The target was the putative bacterial sulfurtransferase TusA: MTVRPDAELDLRGVSCPFNFVKTKLKLDTMEEGEVLAILLDDGEPIRNVPQSLRNEGHTIVSQEQTEQMHRVVIRKGGDD

The starting binder was a nanobody: QWQLVESGGGLVQAGGSLRLSCTASGFTFPIVNMGWYRQTAGNEREWVAFIFTDGTTIYADSVKGRFTISRDNAKNTVYLQMNSLKPEDTAVYYCAAIYLARGELSQYWGQGTPVTVSS

This is the structural model for those sequences.
């Protein structure tokens, strides 16, 4: 059973660091424990964005790849 | 209007280090998100590192573990410490300021500081 996201962002075609900037801005509008799903391109985006979200205290719930696209599901952390 | 002034570029041997500085000046803009980009001849500008006003940092894969971005908010200055330099790090390095208003991103650029890493 997959976690149902509270919000989604399509970040395909968005280069670093703007993909992370938009994700951080969206998460800032959300409450602790809420779930965000994002779509990222293969390559530098998928190598950088999930790690940066973990560094901010968020949880990567799942990460699924379909060809050149990745769907990453994030649960917003608190101020840990 | 903002001005971004980079400094610290130069010629360095492979394996060496350089520290780049970028000072933002402008009457209306004391603290912004800052980053570094670089561009080699014939190629697109490549993102290198970024630091948010809250101190959050993110790095391109090609520089992780070797480069460190930091900031001094009192001086409106961002730094890029470049260690273990390789010839492929040769580029013109541009400082960028990124301003966020109403969900819109605006970017401001410096003139660039050239870095040459010789083998």
């Amino acid at each position: 059973m997959t976690v149902r996201p509270d919000a989604e962002l399509d970040l395909r075609g968005v280069s670093c660091p703007f993909n992370f900037v938009k994700t951080k801005l969206k998460l800032d509008t959300m409450e602790e424990g809420e779930v965000l799903a994002i779509l990222l391109d293969d390559g530098e985006p998928i190598r950088n964005v999930p790690q940066s979200l973990r560094n901010e205290g968020h949880t990567i719930v799942s990460q699924e790849q379909t060809e050149q696209m990745h769907r990453v599901v994030i649960r917003k952390g608190g101020d840990d | 209007q903002w001005q971004l002034v980079e400094s610290g570029g130069g010629l360095v041997q492979a394996g060496g280090s350089l520290r780049l500085s970028c000072t933002a000046s402008g009457f209306t803009f004391p603290i912004v998100n800052m980053g570094w980009y670089r561009q080699t001849a014939g190629n697109e500008r490549e993102w290198v590192a970024f630091i948010f006003t809250d101190g959050t940092t993110i790095y391109a894969d090609s520089v992780k573990g070797r480069f460190t971005i930091s900031r001094d908010n009192a001086k409106n200055t961002v730094y890029l410490q470049m260690n273990s330099l390789k010839p492929e790090d040769t580029a013109v390095y541009y400082c960028a300021a990124i301003y966020l208003a109403r969900g819109e991103l605006s970017q401001y650029w410096g003139q660039g500081t050239p870095v040459t890493v010789s083998s």

Every structure and outcome here was predicted by computer, not measured.

## Design 1: Positions 50, 98 and 107

Mutating the binder's Phe50 to Arg in CDR2, with Ile98 to Pro and Gln107 to Ser in CDR3, gave a design that scored below the start. Neither nanobody could be placed reliably on TusA, so contacts offered no explanation. The starting sequence remained the template, the best design so far and the basis for the next.

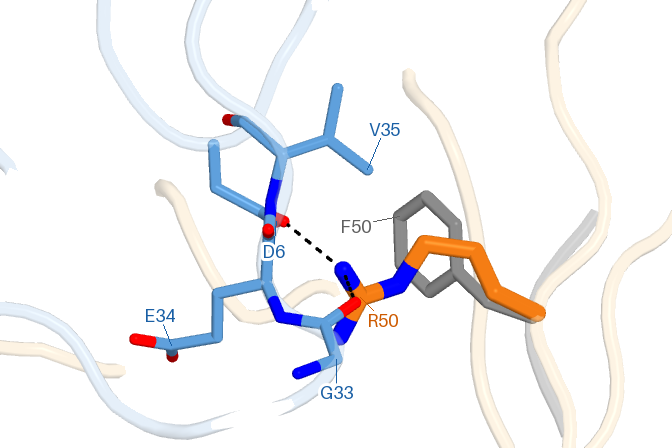
Phe50 to Arg, with the old binder laid onto the new pose, shows the old side chain in gray, the new in orange, and target Asp6, Gly33, Glu34 and Val35 in blue. In every panel, a dashed line is a polar contact in that particular model; the text follows the consensus of the predictions, so the two can differ.

## Design 2: Position 52

Phe52 to Asp, in CDR2, scored far above the template and replaced it. The binder now had a credible pose, with Asp52 forming a salt bridge to target Lys24. That attraction probably outweighed repulsion from the target's nearby Glu56.

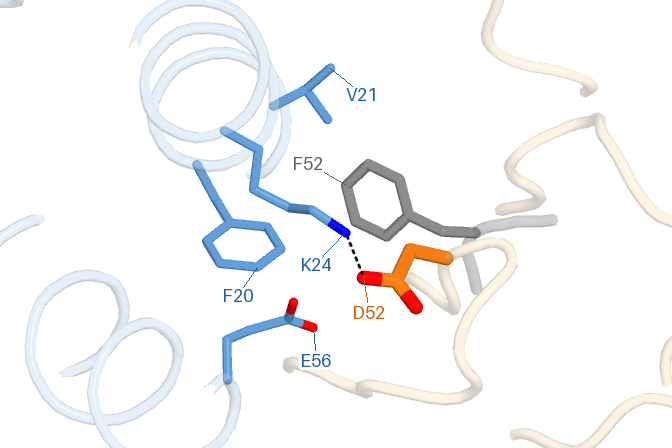
Phe52 to Asp is shown with target Phe20, Val21, Lys24 and Glu56.

## Design 3: Position 103

Gly103 to Asp, in CDR3, scored about level with the template and was not kept. Neither residue touched TusA consistently, so the added charge apparently had no partner.

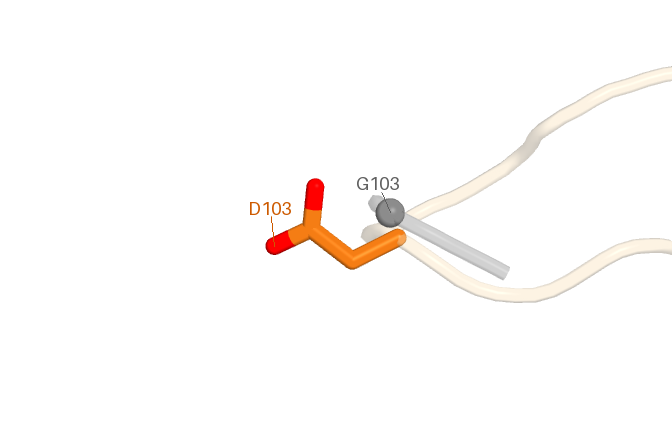
Gly103 to Asp appears with no target residue close enough to draw.

## Design 4: Positions 52, 58 and 101

Asp52 to Phe and Ile58 to Leu in CDR2, plus Ala101 to Val in CDR3, scored far below the template. Phe52 traded the salt bridge for packing against target Phe20, Val21 and Lys24, while binder Phe50 lost target Phe20. Leu58 kept isoleucine's partners, target Pro17 and Phe20, and position 101 made no lasting contact. The lost bridge was a plausible cause, though the mutations were not separated.

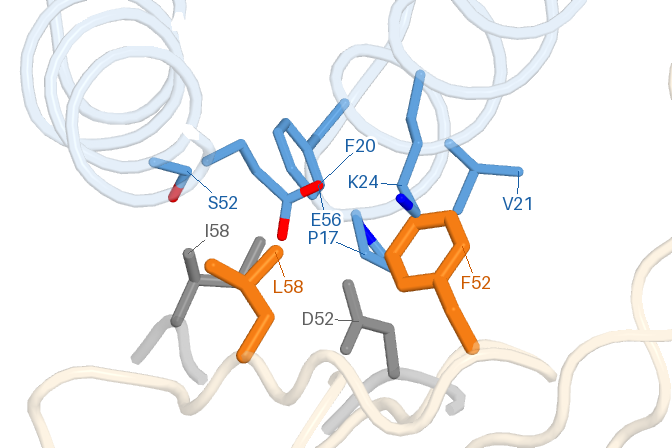
Asp52 to Phe and Ile58 to Leu are drawn with target Pro17, Phe20, Val21 and Lys24.

## Design 5: Position 52

Asp52 to Gly scored below the template. Without a side chain, the position no longer reached target Lys24, and binder Ile58 and Asp61 lost their packing against target Pro17 and Glu44, respectively. This suggested that aspartate helped steady the wider interface in this pose.

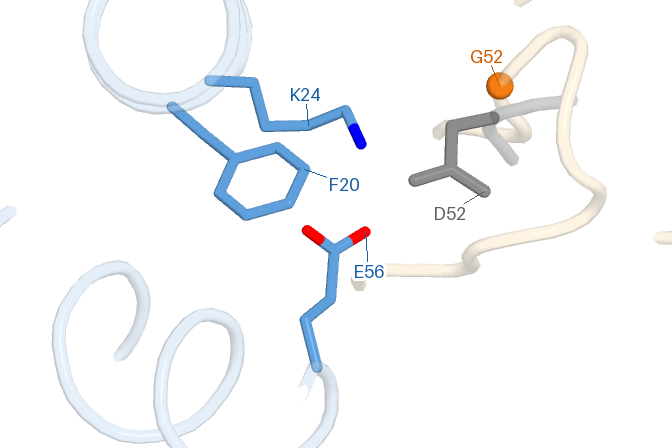
Asp52 to Gly is shown with target Phe20, Lys24 and Glu56.

## Design 6: Positions 57, 59 and 105

With Thr57 to Ser and Tyr59 to Asp in CDR2, and Leu105 to Tyr in CDR3, the score fell far below the template's. Position 57 still only grazed target Ser52, but position 59 lost its backbone hydrogen bond to target Asn48. Tyr105 kept leucine's contacts with target Phe18, Val21 and Lys22 and added Leu25. The missing bond, the new charge or the bulkier ring could each have been responsible.

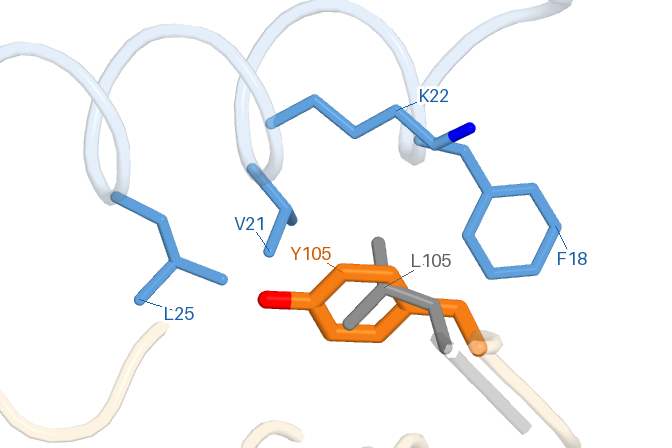
Leu105 to Tyr appears beside target Phe18, Val21, Lys22 and Leu25.

## Design 7: Position 98

Ile98 to Met left the score essentially unchanged, and the template stood. The longer, flexible methionine reached target Val21 as well as Phe18, while binder Ile58 exchanged target Pro17 for Asn48. Either hydrophobic side chain seemed adequate here.

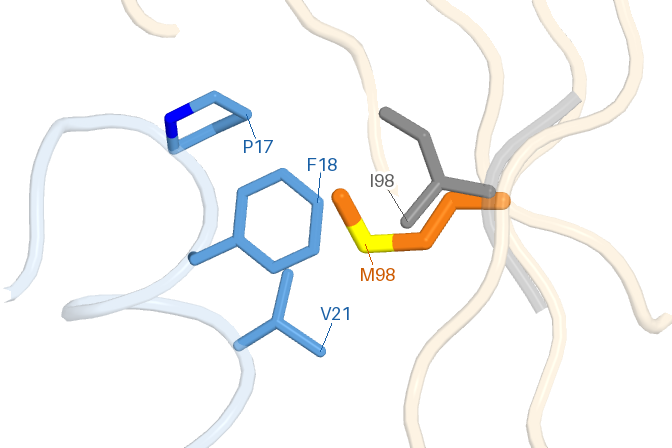
Ile98 to Met is drawn with target Pro17, Phe18 and Val21.

## Design 8: Positions 52, 57 and 105

Together, Asp52 to Val, Thr57 to Gln and Leu105 to Ile scored far below the template. Uncharged Val52 merely brushed target Lys24, and Gln57 lost the faint contact with target Ser52. Ile105, which branches closer to the backbone than leucine, held target Phe18 but gave up Val21 and Lys22. With contacts thinning in both loops, no single mutation could be blamed.

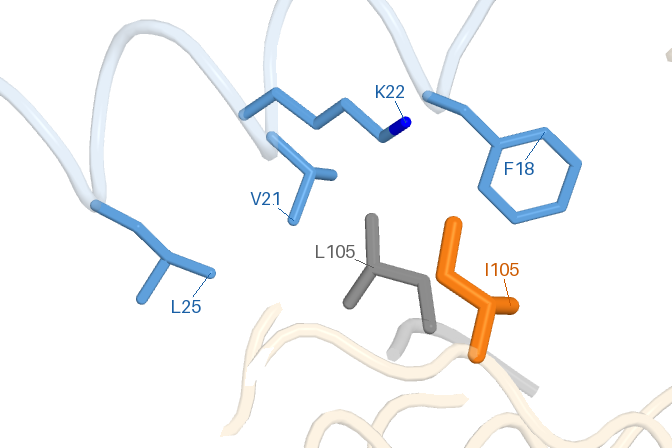
Leu105 to Ile is shown with target Phe18, Val21, Lys22 and Leu25.

## Design 9: Position 56

Thr56 to Asn, in CDR2, scored below the template. Threonine had rested against target Phe20 and hydrogen-bonded to target Glu56, whereas asparagine only packed against Glu56. Binder Asp54 also lost its own salt bridge to target Lys24. The more polar amide, lacking threonine's methyl group, may have been a poorer neighbor for the aromatic ring.

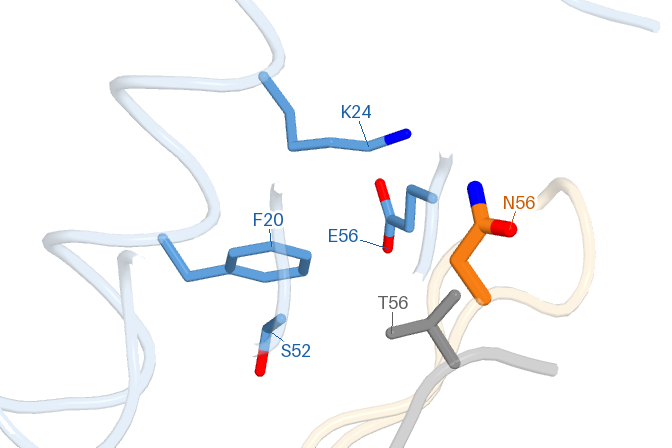
Thr56 to Asn appears with target Phe20, Lys24, Ser52 and Glu56.

## Design 10: Position 58

Ile58 to Leu, on its own, scored above the template and was carried forward alongside Asp52. Leucine kept target Phe20, left Pro17 and reached Asn48 and Ser52. Binder Thr57 gained a backbone hydrogen bond to target Ser52, although binder Lys64 lost its hydrogen bond to target Asn48. Since the two side chains are isomers, the gain probably came from shape.

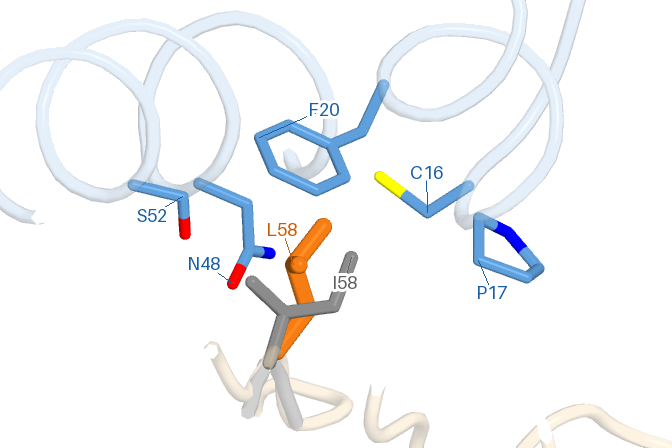
Ile58 to Leu is drawn with target Pro17, Phe20, Asn48 and Ser52.

## Design 11: Position 56

Thr56 to Leu took the score below that of the new template. Leucine still lay against target Phe20 and Glu56 but had no hydroxyl to bond with the glutamate. Target Ser52 also lost its packing with binder positions 56 and 58 and its bond to Thr57. In this pose, the small polar threonine seemed to support a local network.

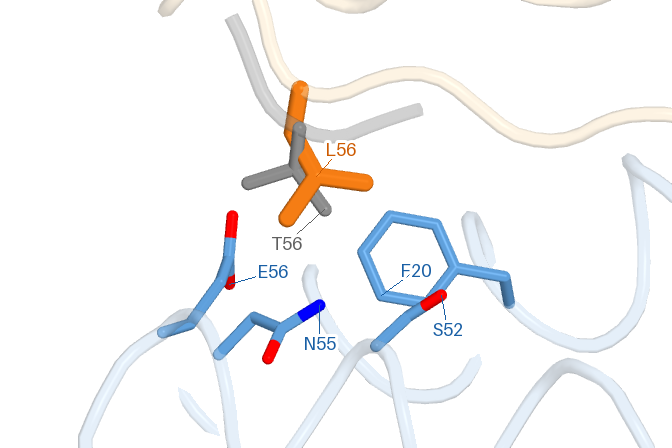
Thr56 to Leu is shown with target Phe20, Ser52, Asn55 and Glu56.

## Design 12: Positions 50, 54 and 58

The CDR2 combination of Phe50 to Val, Asp54 to Glu and Leu58 to Asn scored far below the template, and its placement became uncertain. Phe50 had covered target Pro17, Phe20 and Val21, Asp54 had paired with target Lys24, and Leu58 had also leaned on Phe20. Glutamate preserved the charge, so reduced hydrophobic packing was the likelier cause, though an unproven one.

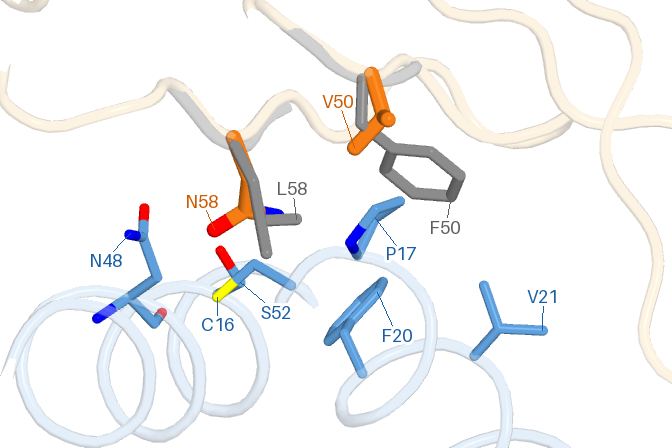
Leu58 to Asn and Phe50 to Val, laid onto the template's pose, appear with target Pro17, Phe20, Val21, Asn48 and Ser52.

## Design 13: Position 99

Tyr99 to Phe, in CDR3, scored on a par with the template and was set aside. Neither ring engaged TusA steadily, which probably explained why the hydroxyl was dispensable.

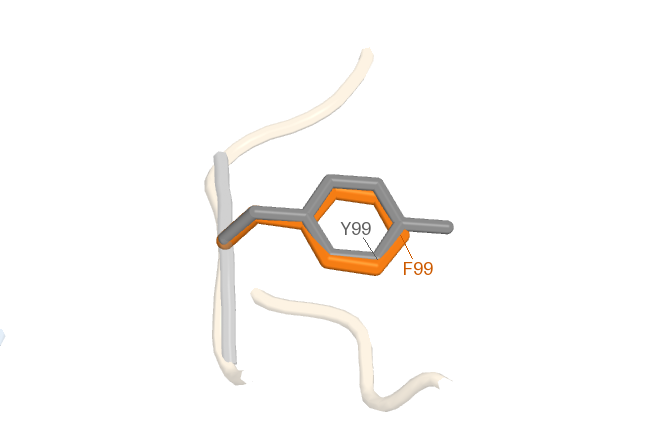
Tyr99 to Phe is shown without target residues, as none lay close enough.

## Design 14: Position 52

Asp52 to Gln scored far below the template. Glutamine packed against target Phe20 and Lys24 and hydrogen-bonded to Glu56, but being neutral, it could not preserve the salt bridge. Binder Thr56 also lost packing with target Phe20 and Glu56, and binder Thr57 lost its bond to target Ser52. The new contacts apparently came at the neighbors' expense.

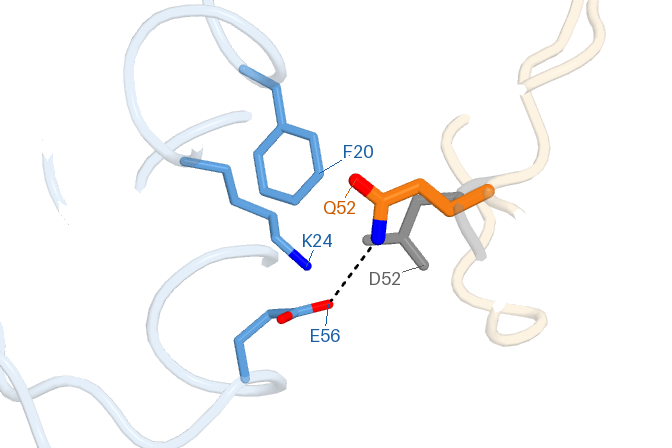
Asp52 to Gln is drawn with target Phe20, Lys24 and Glu56.

## Design 15: Position 54

Asp54 to Ser made little difference to the score, so aspartate stayed. Serine only skimmed target Lys24 and Glu56, giving up both a salt bridge to the former and repulsion from the latter. Those effects may have canceled, especially with binder Asp52 still available to the lysine.

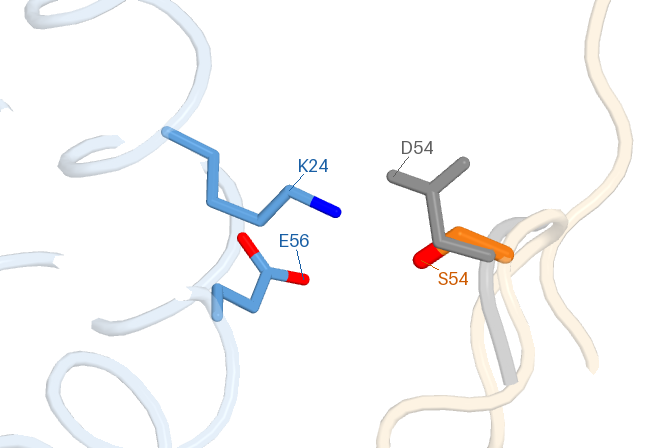
Asp54 to Ser appears beside target Lys24 and Glu56.

## Design 16: Positions 29, 52 and 56

Phe29 to Ile in CDR1, with Asp52 to Phe and Thr56 to Leu, scored above the template and replaced it. The pose shifted, and packing took over from Asp52's salt bridge and Thr56's hydrogen bond: Phe52 lay against target Val21, Lys24 and Leu25, and Leu56 against target Phe20 and Lys24. Binder Trp47 and Phe50 both gained target Phe18, the former leaving Cys16 and the latter Pro17 and Phe20.

Phe52 and Leu56 had each appeared in lower-scoring designs, so they may have needed each other to form a continuous hydrophobic surface. Position 29 made no stable target contact before or after, but an indirect contribution could not be excluded.

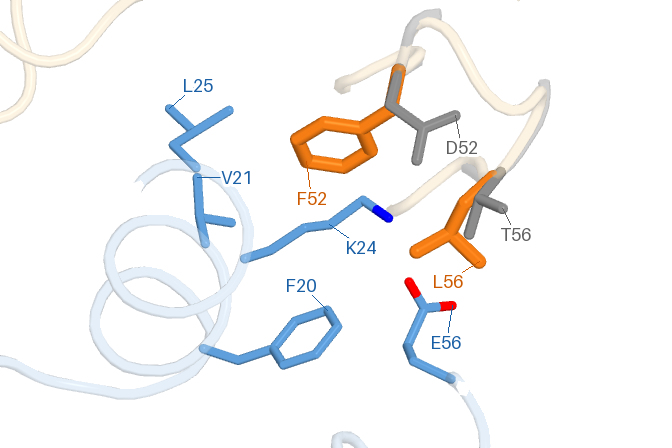
Thr56 to Leu and Asp52 to Phe, with the old binder laid onto the new pose, are shown with target Phe20, Val21, Lys24, Leu25 and Glu56.

## What the predictions favored

Design 16 was the best overall, scoring far above the start with a confidently predicted interface. It carried Phe29 to Ile, Thr56 to Leu and Ile58 to Leu, with the original Phe52 restored.

Its sequence was: QWQLVESGGGLVQAGGSLRLSCTASGFTIPIVNMGWYRQTAGNEREWVAFIFTDGLTLYADSVKGRFTISRDNAKNTVYLQMNSLKPEDTAVYYCAAIYLARGELSQYWGQGTPVTVSS

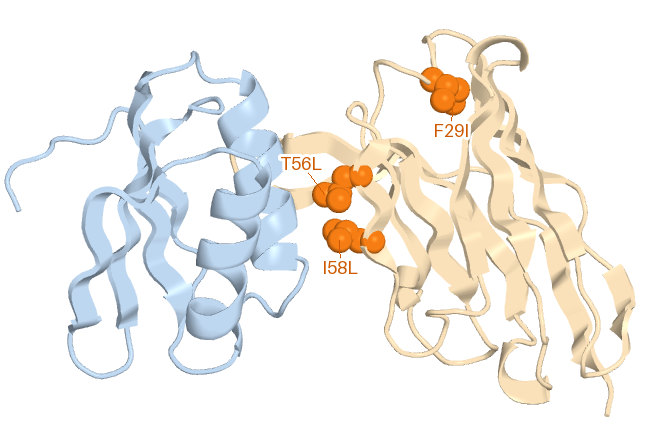
The whole complex shows the target in pale blue, the binder in pale orange, and side chains differing from the start as orange spheres.

The predictions favored hydrophobic cover for TusA's helical Phe18, Phe20, Val21 and Leu25. The binder supplied it through aromatic rings at framework position 47 and CDR2 positions 50 and 52, and leucines at 56, 58, 100 and 105. Polar groups met the target's lysines: binder Asp54 paired with Lys24, though serine did about as well in the earlier pose, while binder Glu104 and the Gly103 backbone engaged Lys22.

Binder positions 52 and 56 appeared best chosen together, either as polar Asp and Thr or, scoring higher alongside Ile29, as hydrophobic Phe and Leu. The predictions disfavored the tested designs that replaced only half of the polar pair. With less certainty, because those mutations came in groups, they also argued against a small or charged residue at 50, a polar one at 58, aspartate at 59, and replacing Leu105.